Designing a minibinder against a bacterial 7-methyl-GTP pyrophosphatase

The target, 7-methyl-GTP pyrophosphatase: MSGTGTNTGDAGTNPDTALANATVDPAPRLVVATTSPYRLELIARLGVPYVAVAHRCDEDAFKAHGTRPAELAMQLARKKAESVAADHPGAFVLGSDQVCVFGEEILSKPGTAARAEAQLARLQGTTHELVTAVALRHPDGQVRERLSVHPMTMRALSAAAIARYVAADQPLDCAGSYKVEGRGITLFERIGGDDFTGIIGLPLIALTDLLGDAGFEVP

The starting binder: RRIEVPGGLPPRQQIAHLRAFLAAGDASREQIELALLNVRLHMKFPPLDAEERAELEEIEREFERALA

Here is the predicted structure of the unmutated complex.
């Protein structure tokens, strides 16, 4: 029955010609102001055409001013998008930032195994927060922002358990000294918030809302 | 100077971009690493026909050689 396999029921144009005709009205364009492999993997799940570029935001200058953590994450997300927007007129520009908050302190990346172990020794048996911001800058300069907050309750951990974890995952470039997508999930008693992708680095549920409201086809 | 990494395109458009990037021949190691990631993500998420997959696999090998 189905062996004929003919697709003669379409409009009679080949795919290349149909695409050219269908693009008379331009689709919205997305620029993503990050080259982080983890964030690129997340955005790829949405199936939206994009161009990823490195941002030009000086993040250290903003952290030095003592801004409240959620406010800082939002400002950095916006500044990253703004840092590249002039190079991409007519595009929507996505910026994102994440801070790891312990009490009133924003934690830095540990950089070494010894510092990672020391940082985990401070966090074990307590709750800290991951705060992830996204900002979608529209072509007219208007910015829509969302914040994703994740209480992170860590198990009580011995120094030996901490050392084993750091050796296994090498979380030296991660503020908080863990990678939940690796073995880091085993450090936690409870993880809060609505969207696990925000913990990884880009809250895809919120981003879907922002892109849909902007006129992107998602899904 | 600026690294641009297109993604989420229909497979044939993405392949054309990656081939043009490869043909330019002046990419830094960091740029090649990002392009290789882009090839692998595109092989993972969108559905591909056999010809598209074969082309991306060839491009992947060329980027891997460039990093060697």
């Amino acid at each position: 029955m189905s062996g004929t396999g003919t697709n003669t029921g379409d409009a009679g144009t080949n795919p290349d010609t149909a695409l050219a005709n269908a693009t008379v009205d331009p689709a919205p364009r997305l620029v993503v102001a990050t080259t982080s492999p983890y964030r690129l993997e997340l955005i790829a799940r949405l199936g939206v055409p994009y161009v990823a570029v490195a941002h030009r935001c000086d993040e250290d200058a903003f952290k030095a001013h003592g801004t409240r953590p959620a406010e800082l994450a939002m400002q950095l997300a916006r500044k990253k998008a703004e840092s590249v927007a002039a190079d991409h007129p007519g595009a929507f520009v996505l910026g994102s930032d994440q801070v790891c908050v312990f009490g009133e302190e924003i934690l830095s990346k540990p950089g070494t195994a010894a510092r990672a172990e020391a940082q985990l020794a401070r966090l074990q048996g307590t709750t800290h927060e991951l705060v992830t911001a996204v900002a979608l800058r529209h072509p007219d300069g208007q910015v829509r922002e969302r914040l994703s907050v994740h209480p992170m309750t860590m198990r009580a951990l011995s120094a030996a358990a901490i050392a084993r974890y750091v050796a296994a995952d090498q979380p030296l470039d991660c503020a908080g000294s863990y990678k939940v997508e690796g073995r880091g999930i085993t450090l936690f008693e409870r993880i809060g918030g609505d969207d696990f992708t925000g913990i990884i680095g880009l809250p895809l549920i919120a981003l879907t809302d922002l892109l849909g409201d902007a006129g992107f086809e998602v899904p | 100077r600026r690294i641009e990494v297109p993604g989420g395109l229909p497979p044939r458009q993405q392949i054309a971009h990656l081939r043009a990037f490869l043909a330019a021949g002046d990419a830094s190691r960091e740029q090649i690493e990002l392009a290789l990631l882009n090839v692998r993500l595109h092989m993972k998420f969108p559905p591909l026909d056999a010809e598209e997959r074969a082309e991306l696999e060839e491009i992947e090998r060329e980027f891997e050689r460039a990093l060697a």

Every structure and every verdict on binding here is a computed prediction, not a measurement.

Problem: R2I replaces an arginine in the binder's N-terminal loop with isoleucine. How does this variant compare with the starting design?

Solution: It scores below the starting design, which remains the current lead. Binder Arg2 rests against target Asp87 and forms a salt bridge with it, despite the like charge of target Arg56 nearby. Isoleucine cannot make that ion pair, which may explain the loss, but the variant's placement is too uncertain for its contacts to be read.

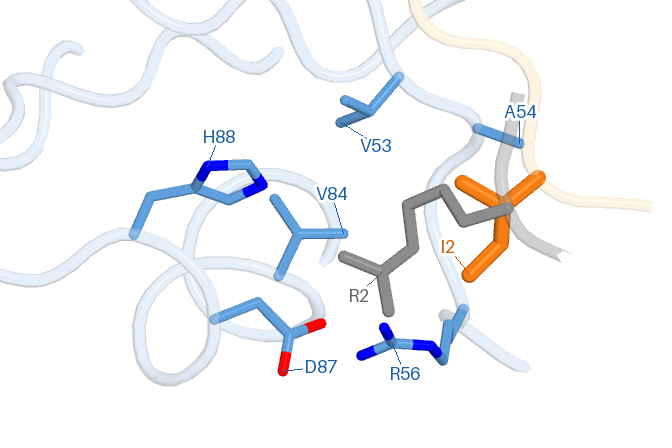
R2I is shown with the old side chain in gray, the new one in orange, and target residues including Arg56 and Asp87 in blue. Each close-up shows one of several predicted models, with close polar atoms joined by dashes; the text follows the consensus of the predictions, so the two can differ.

Problem: What happens when L37R/L41E puts charges in place of two leucines in the binder's second helix?

Solution: The pair is predicted to be damaging and is dropped. In the current lead, binder Leu37 lies against target Pro37, and binder Leu41 against target Leu40, Glu41 and Ala44. No reliable binding arrangement emerges for the variant. Charges probably suit this largely nonpolar patch poorly, and the new glutamate could repel target Glu41, though neither substitution is tested alone.

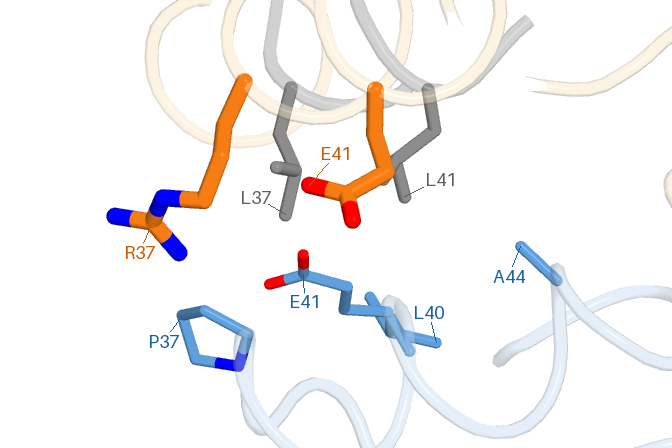
L37R/L41E is laid onto the earlier design's pose beside target Pro37, Leu40, Glu41 and Ala44.

Problem: H17Y exchanges histidine for tyrosine in the binder's first helix. How does it fare?

Solution: It outperforms the starting design in silico and becomes the current lead. Binder His17 has no consistent partner on the target, whereas Tyr17 settles against target Pro15. Aromatic rings often pair well with proline, so this added contact plausibly accounts for the gain, even though binder Glu4 now sits near the like charge of target Asp16.

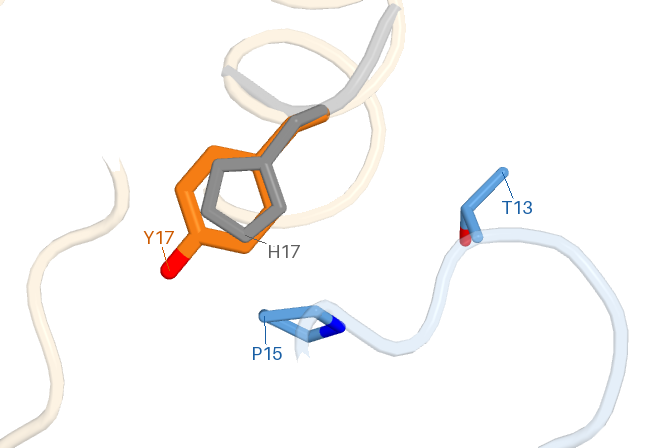
H17Y appears with target Thr13 and Pro15, the old binder laid onto the new pose.

Problem: R1V/G7A changes the binder's first residue and adds a methyl group in its strand. What is the effect?

Solution: The variant scores far below the current lead and is discarded. Binder Arg1 only grazes target Met1, while binder Gly7 shares a backbone hydrogen bond with target Tyr50. The variant cannot be placed on the target with confidence. Alanine may crowd the strand pairing or disfavor a conformation open to glycine, but the valine could also contribute.

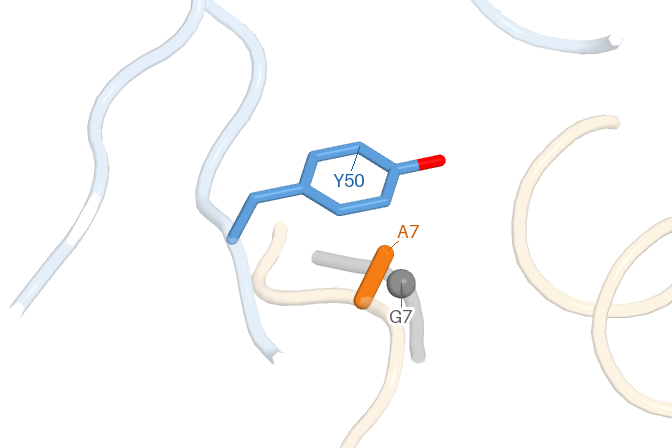
G7A is shown beside target Tyr50.

Problem: How does the binder respond to E4R/N38W, a charge reversal in the strand combined with a tryptophan in the second helix?

Solution: This combination is predicted to be severely damaging, so the current lead stays. Binder Glu4 lies across target Val51 and Val53, close to target Asp16, and binder Asn38 just brushes target Tyr50. Arginine might be expected to relieve the repulsion from Asp16, yet no dependable model of the complex results. Tryptophan may be too bulky for its site, or arginine may upset the strand's packing.

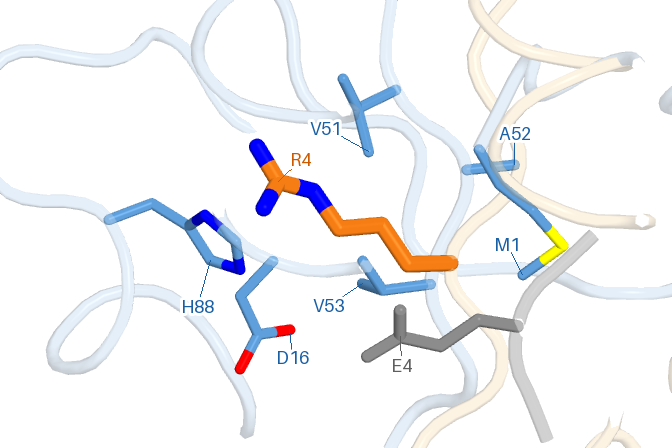
E4R is shown among target residues including Asp16, Val51, Val53 and His88.

Problem: N38V places valine at that same position in the second helix. Where does this variant stand?

Solution: It scores far above the current lead and replaces it. Binder Val38, like the asparagine, makes only glancing contact with target Tyr50, and the differences appear elsewhere. Binder Ile3 gains packing and a backbone hydrogen bond with target Ala54. Binder Glu4 gains a hydrogen bond to target His88 while losing its packing against target Val51, and binder Arg2 is no longer close to target Arg56. A compact nonpolar side chain may let the binder seat itself so that the strand pairing extends.

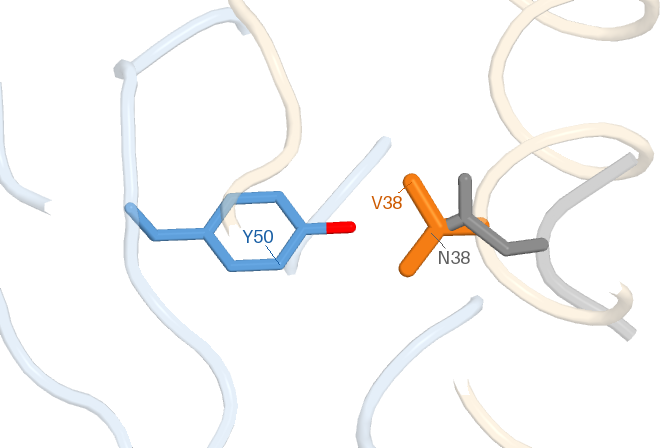
N38V is shown next to target Tyr50.

Problem: I3V shortens a side chain just before the binder's strand by one carbon. What follows?

Solution: The substitution is predicted to be tolerated, with no clear gain, and Ile3 stays. Binder Val3 keeps the backbone hydrogen bond to target Ala54 but loses the isoleucine's packing against that residue. This suggests that the extra side-chain contact contributes little.

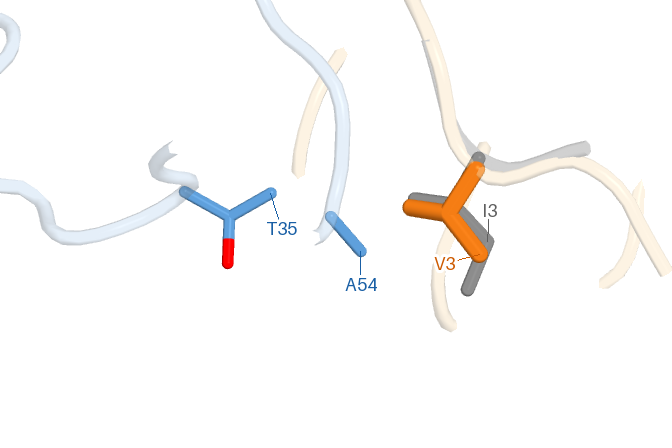
I3V is shown with target Thr35 and Ala54.

Problem: What does L41F, an aromatic ring in place of leucine in the binder's second helix, do to the design?

Solution: It underperforms in silico by a wide margin and is not kept. Binder Phe41 meets the same target residues as the leucine, namely Leu40, Glu41 and Ala44, but binder Leu37 loses the contact it has with target Leu40 in the current lead. The larger, more rigid ring may keep the two helices from fitting closely, so being hydrophobic does not seem sufficient here.

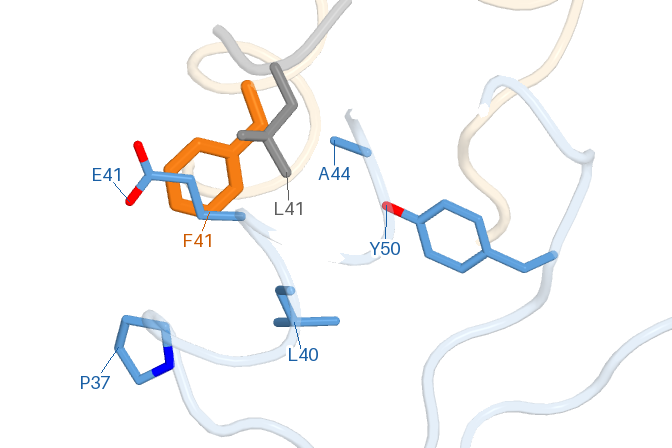
L41F is shown with target Pro37, Leu40, Glu41, Ala44 and Tyr50.

Problem: P6V/F45Y replaces a proline in the binder's strand and adds a hydroxyl to a ring in its second helix. How does the pair compare with the current lead?

Solution: It is predicted to be advantageous, and both substitutions are carried forward. Binder Tyr45 retains the phenylalanine's packing against target Glu41, Ala44 and Arg45 and adds a hydrogen bond to that glutamate. Binder Pro6 rests on target Val51, whereas Val6 only skims target Tyr50 and Val51. Elsewhere, binder Leu9 picks up target Pro49, and binder Ile3 loses its packing with target Ala54. Both the new hydrogen bond and valine's preference for strands could help, and their shares cannot be separated.

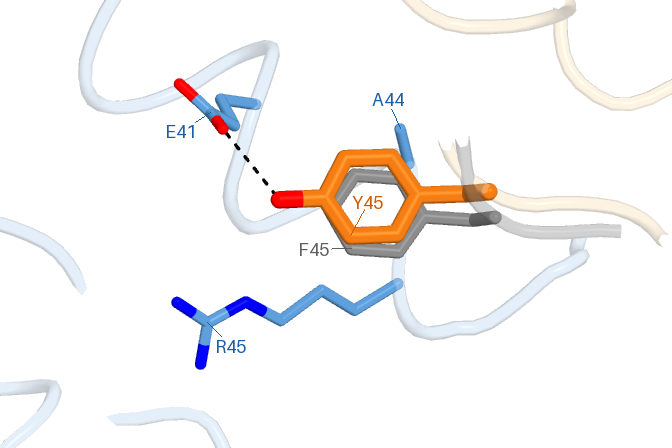
F45Y is shown with target Glu41, Ala44 and Arg45.

Problem: V39N/D49T makes a position in the binder's second helix polar and removes a charge from the following loop. What is the result?

Solution: The variant outperforms the current lead in silico and takes its place. Neither position makes lasting contact with the target before or after the change. The binder does shift on the target, but the contacts at these two sites do not explain the gain.

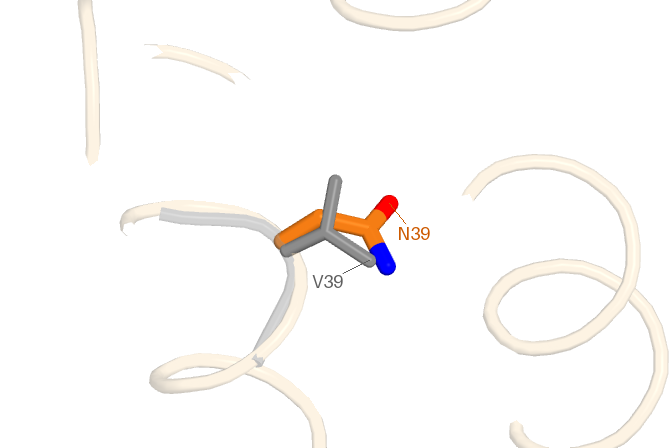
V39N is shown with the old binder laid onto the new pose and no target residue close enough to draw.

Problem: How does A27F fare, with a large ring in the loop between the binder's first and second helices?

Solution: It scores about level with the current lead and is not adopted. Neither alanine nor phenylalanine engages the target consistently from here, so the added nonpolar surface apparently goes unused.

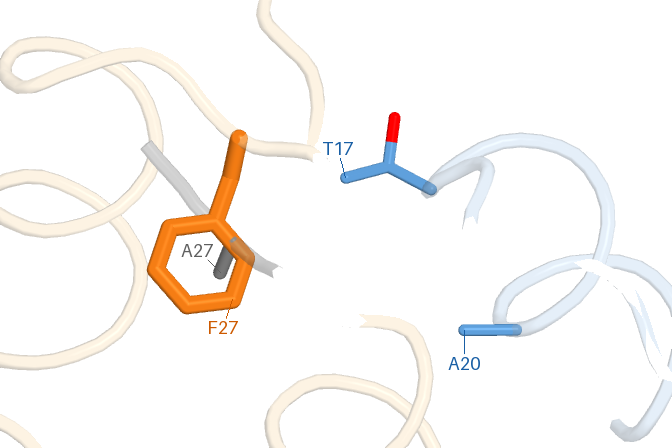
A27F is shown with target Thr17 and Ala20.

Problem: E4Y/Y45D puts tyrosine in the binder's strand and aspartate in its second helix. What is the outcome?

Solution: The variant scores far below the current lead and is set aside. In the current lead, binder Tyr45 lies against target Glu41, Ala44 and Arg45 and hydrogen bonds to both charged residues. Asp45 scarcely reaches target Ala44, and binder Leu41 loses its packing against that alanine. In the strand, binder Tyr4 contacts target Val51 and His88, where Glu4 contacts Val51 and Val53. Losing the ring at position 45 looks the likelier cause, although this variant does not isolate it.

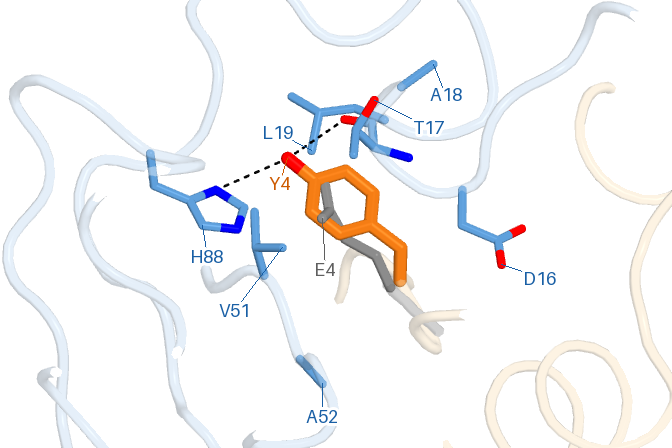
E4Y is shown among target residues including Asp16, Leu19, Val51 and His88.

Problem: R1N swaps the binder's N-terminal arginine for asparagine. How does it compare?

Solution: The change is predicted to be neutral, and the current lead stands. Binder Arg1 has only a faint contact with target Asp16, and Asn1 has no regular partner. The binder's placement moves, but there seems to be little at this position to lose.

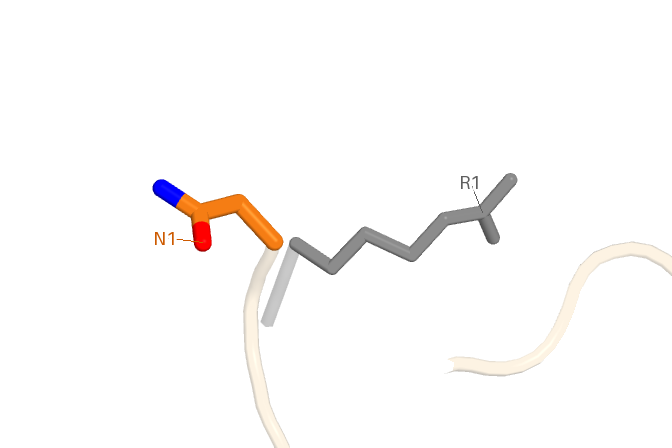
R1N is shown with the old binder laid onto the new pose, without any target residue in drawing range.

Problem: What comes of R2S, a small polar residue at the next position in the binder's N-terminal loop?

Solution: It performs much like the current lead in silico and is not carried forward. In this background, binder Arg2 no longer pairs with target Asp87 and merely grazes target Asp16 and Thr17. Ser2 holds no stable contact, and the binder shifts. The contrast with R2I may arise because the salt bridge is already gone, though serine and isoleucine also differ in their own right.

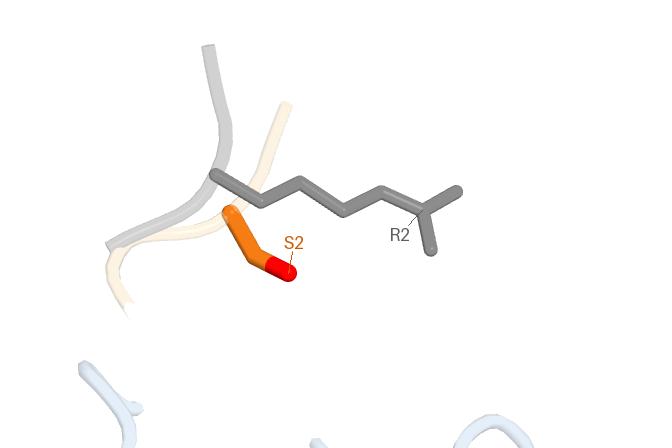
R2S is shown with the old binder laid onto the new pose and no target residue near enough to appear.

Problem: F21M/Q31Y removes an aromatic ring from the binder's first helix and adds one to its second. Where does this leave the design?

Solution: The pair is predicted to be tolerated without clear benefit, so the current lead is retained. Neither site has a persistent target contact in either design. The binder repositions and its Ile3 loses the backbone hydrogen bond to target Ala54, which suggests that this bond is dispensable or is compensated in the new arrangement.

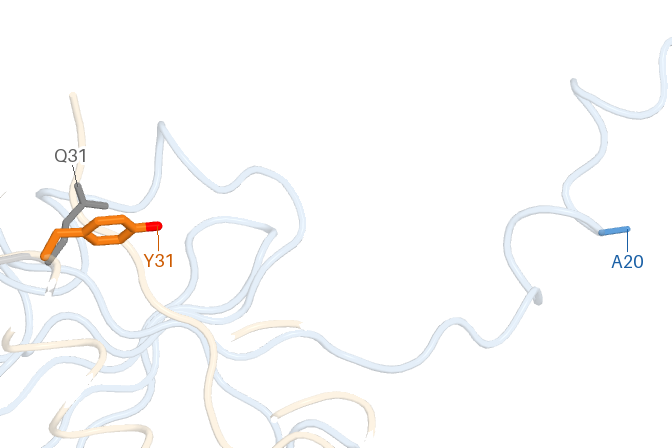
Q31Y is shown with target Ala20.

The best design overall carries P6V/H17Y/N38V/V39N/F45Y/D49T. It scores far above the starting design, and its interface is predicted with confidence.

Its sequence: RRIEVVGGLPPRQQIAYLRAFLAAGDASREQIELALLVNRLHMKYPPLTAEERAELEEIEREFERALA

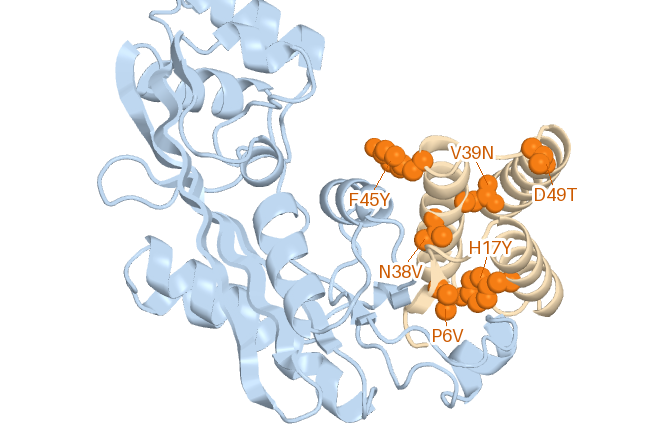
The whole final complex is shown with the target in pale blue, the binder in pale orange, and the side chains that differ from the start as orange spheres.

The predictions favor a binder that pairs a strand with the target's strand and lays a helix against a target helix. Binder Ile3, Val5 and Gly7 make backbone hydrogen bonds to target Ala54, Ala52 and Tyr50, respectively, while binder Glu4 lies over target Val51 and Val53. Glu4 and Gly7 are prudent to keep, although they are only ever replaced alongside another substitution. Nonpolar and aromatic side chains add to this, with binder Val6, Leu9 and Tyr17 gathering around target Val24 in the final model and binder Ala24 meeting target Leu19.

Along the second helix, the favored design presents leucines: binder Leu34 on target Thr35 and Ala52, binder Leu37 on target Pro37 and Leu40, and binder Leu41 on target Leu40, Glu41 and Ala44. Position 38 does best with compact, nonpolar valine. Polar interactions complete the patch, as binder Lys44 forms a salt bridge with target Glu41, and binder Tyr45 offers both a ring for packing and hydrogen bonds to target Glu41 and Arg45. The predictions disfavor phenylalanine at binder position 41 and paired charges at 37 and 41, and, less certainly, tryptophan at 38 and a short acidic side chain at 45.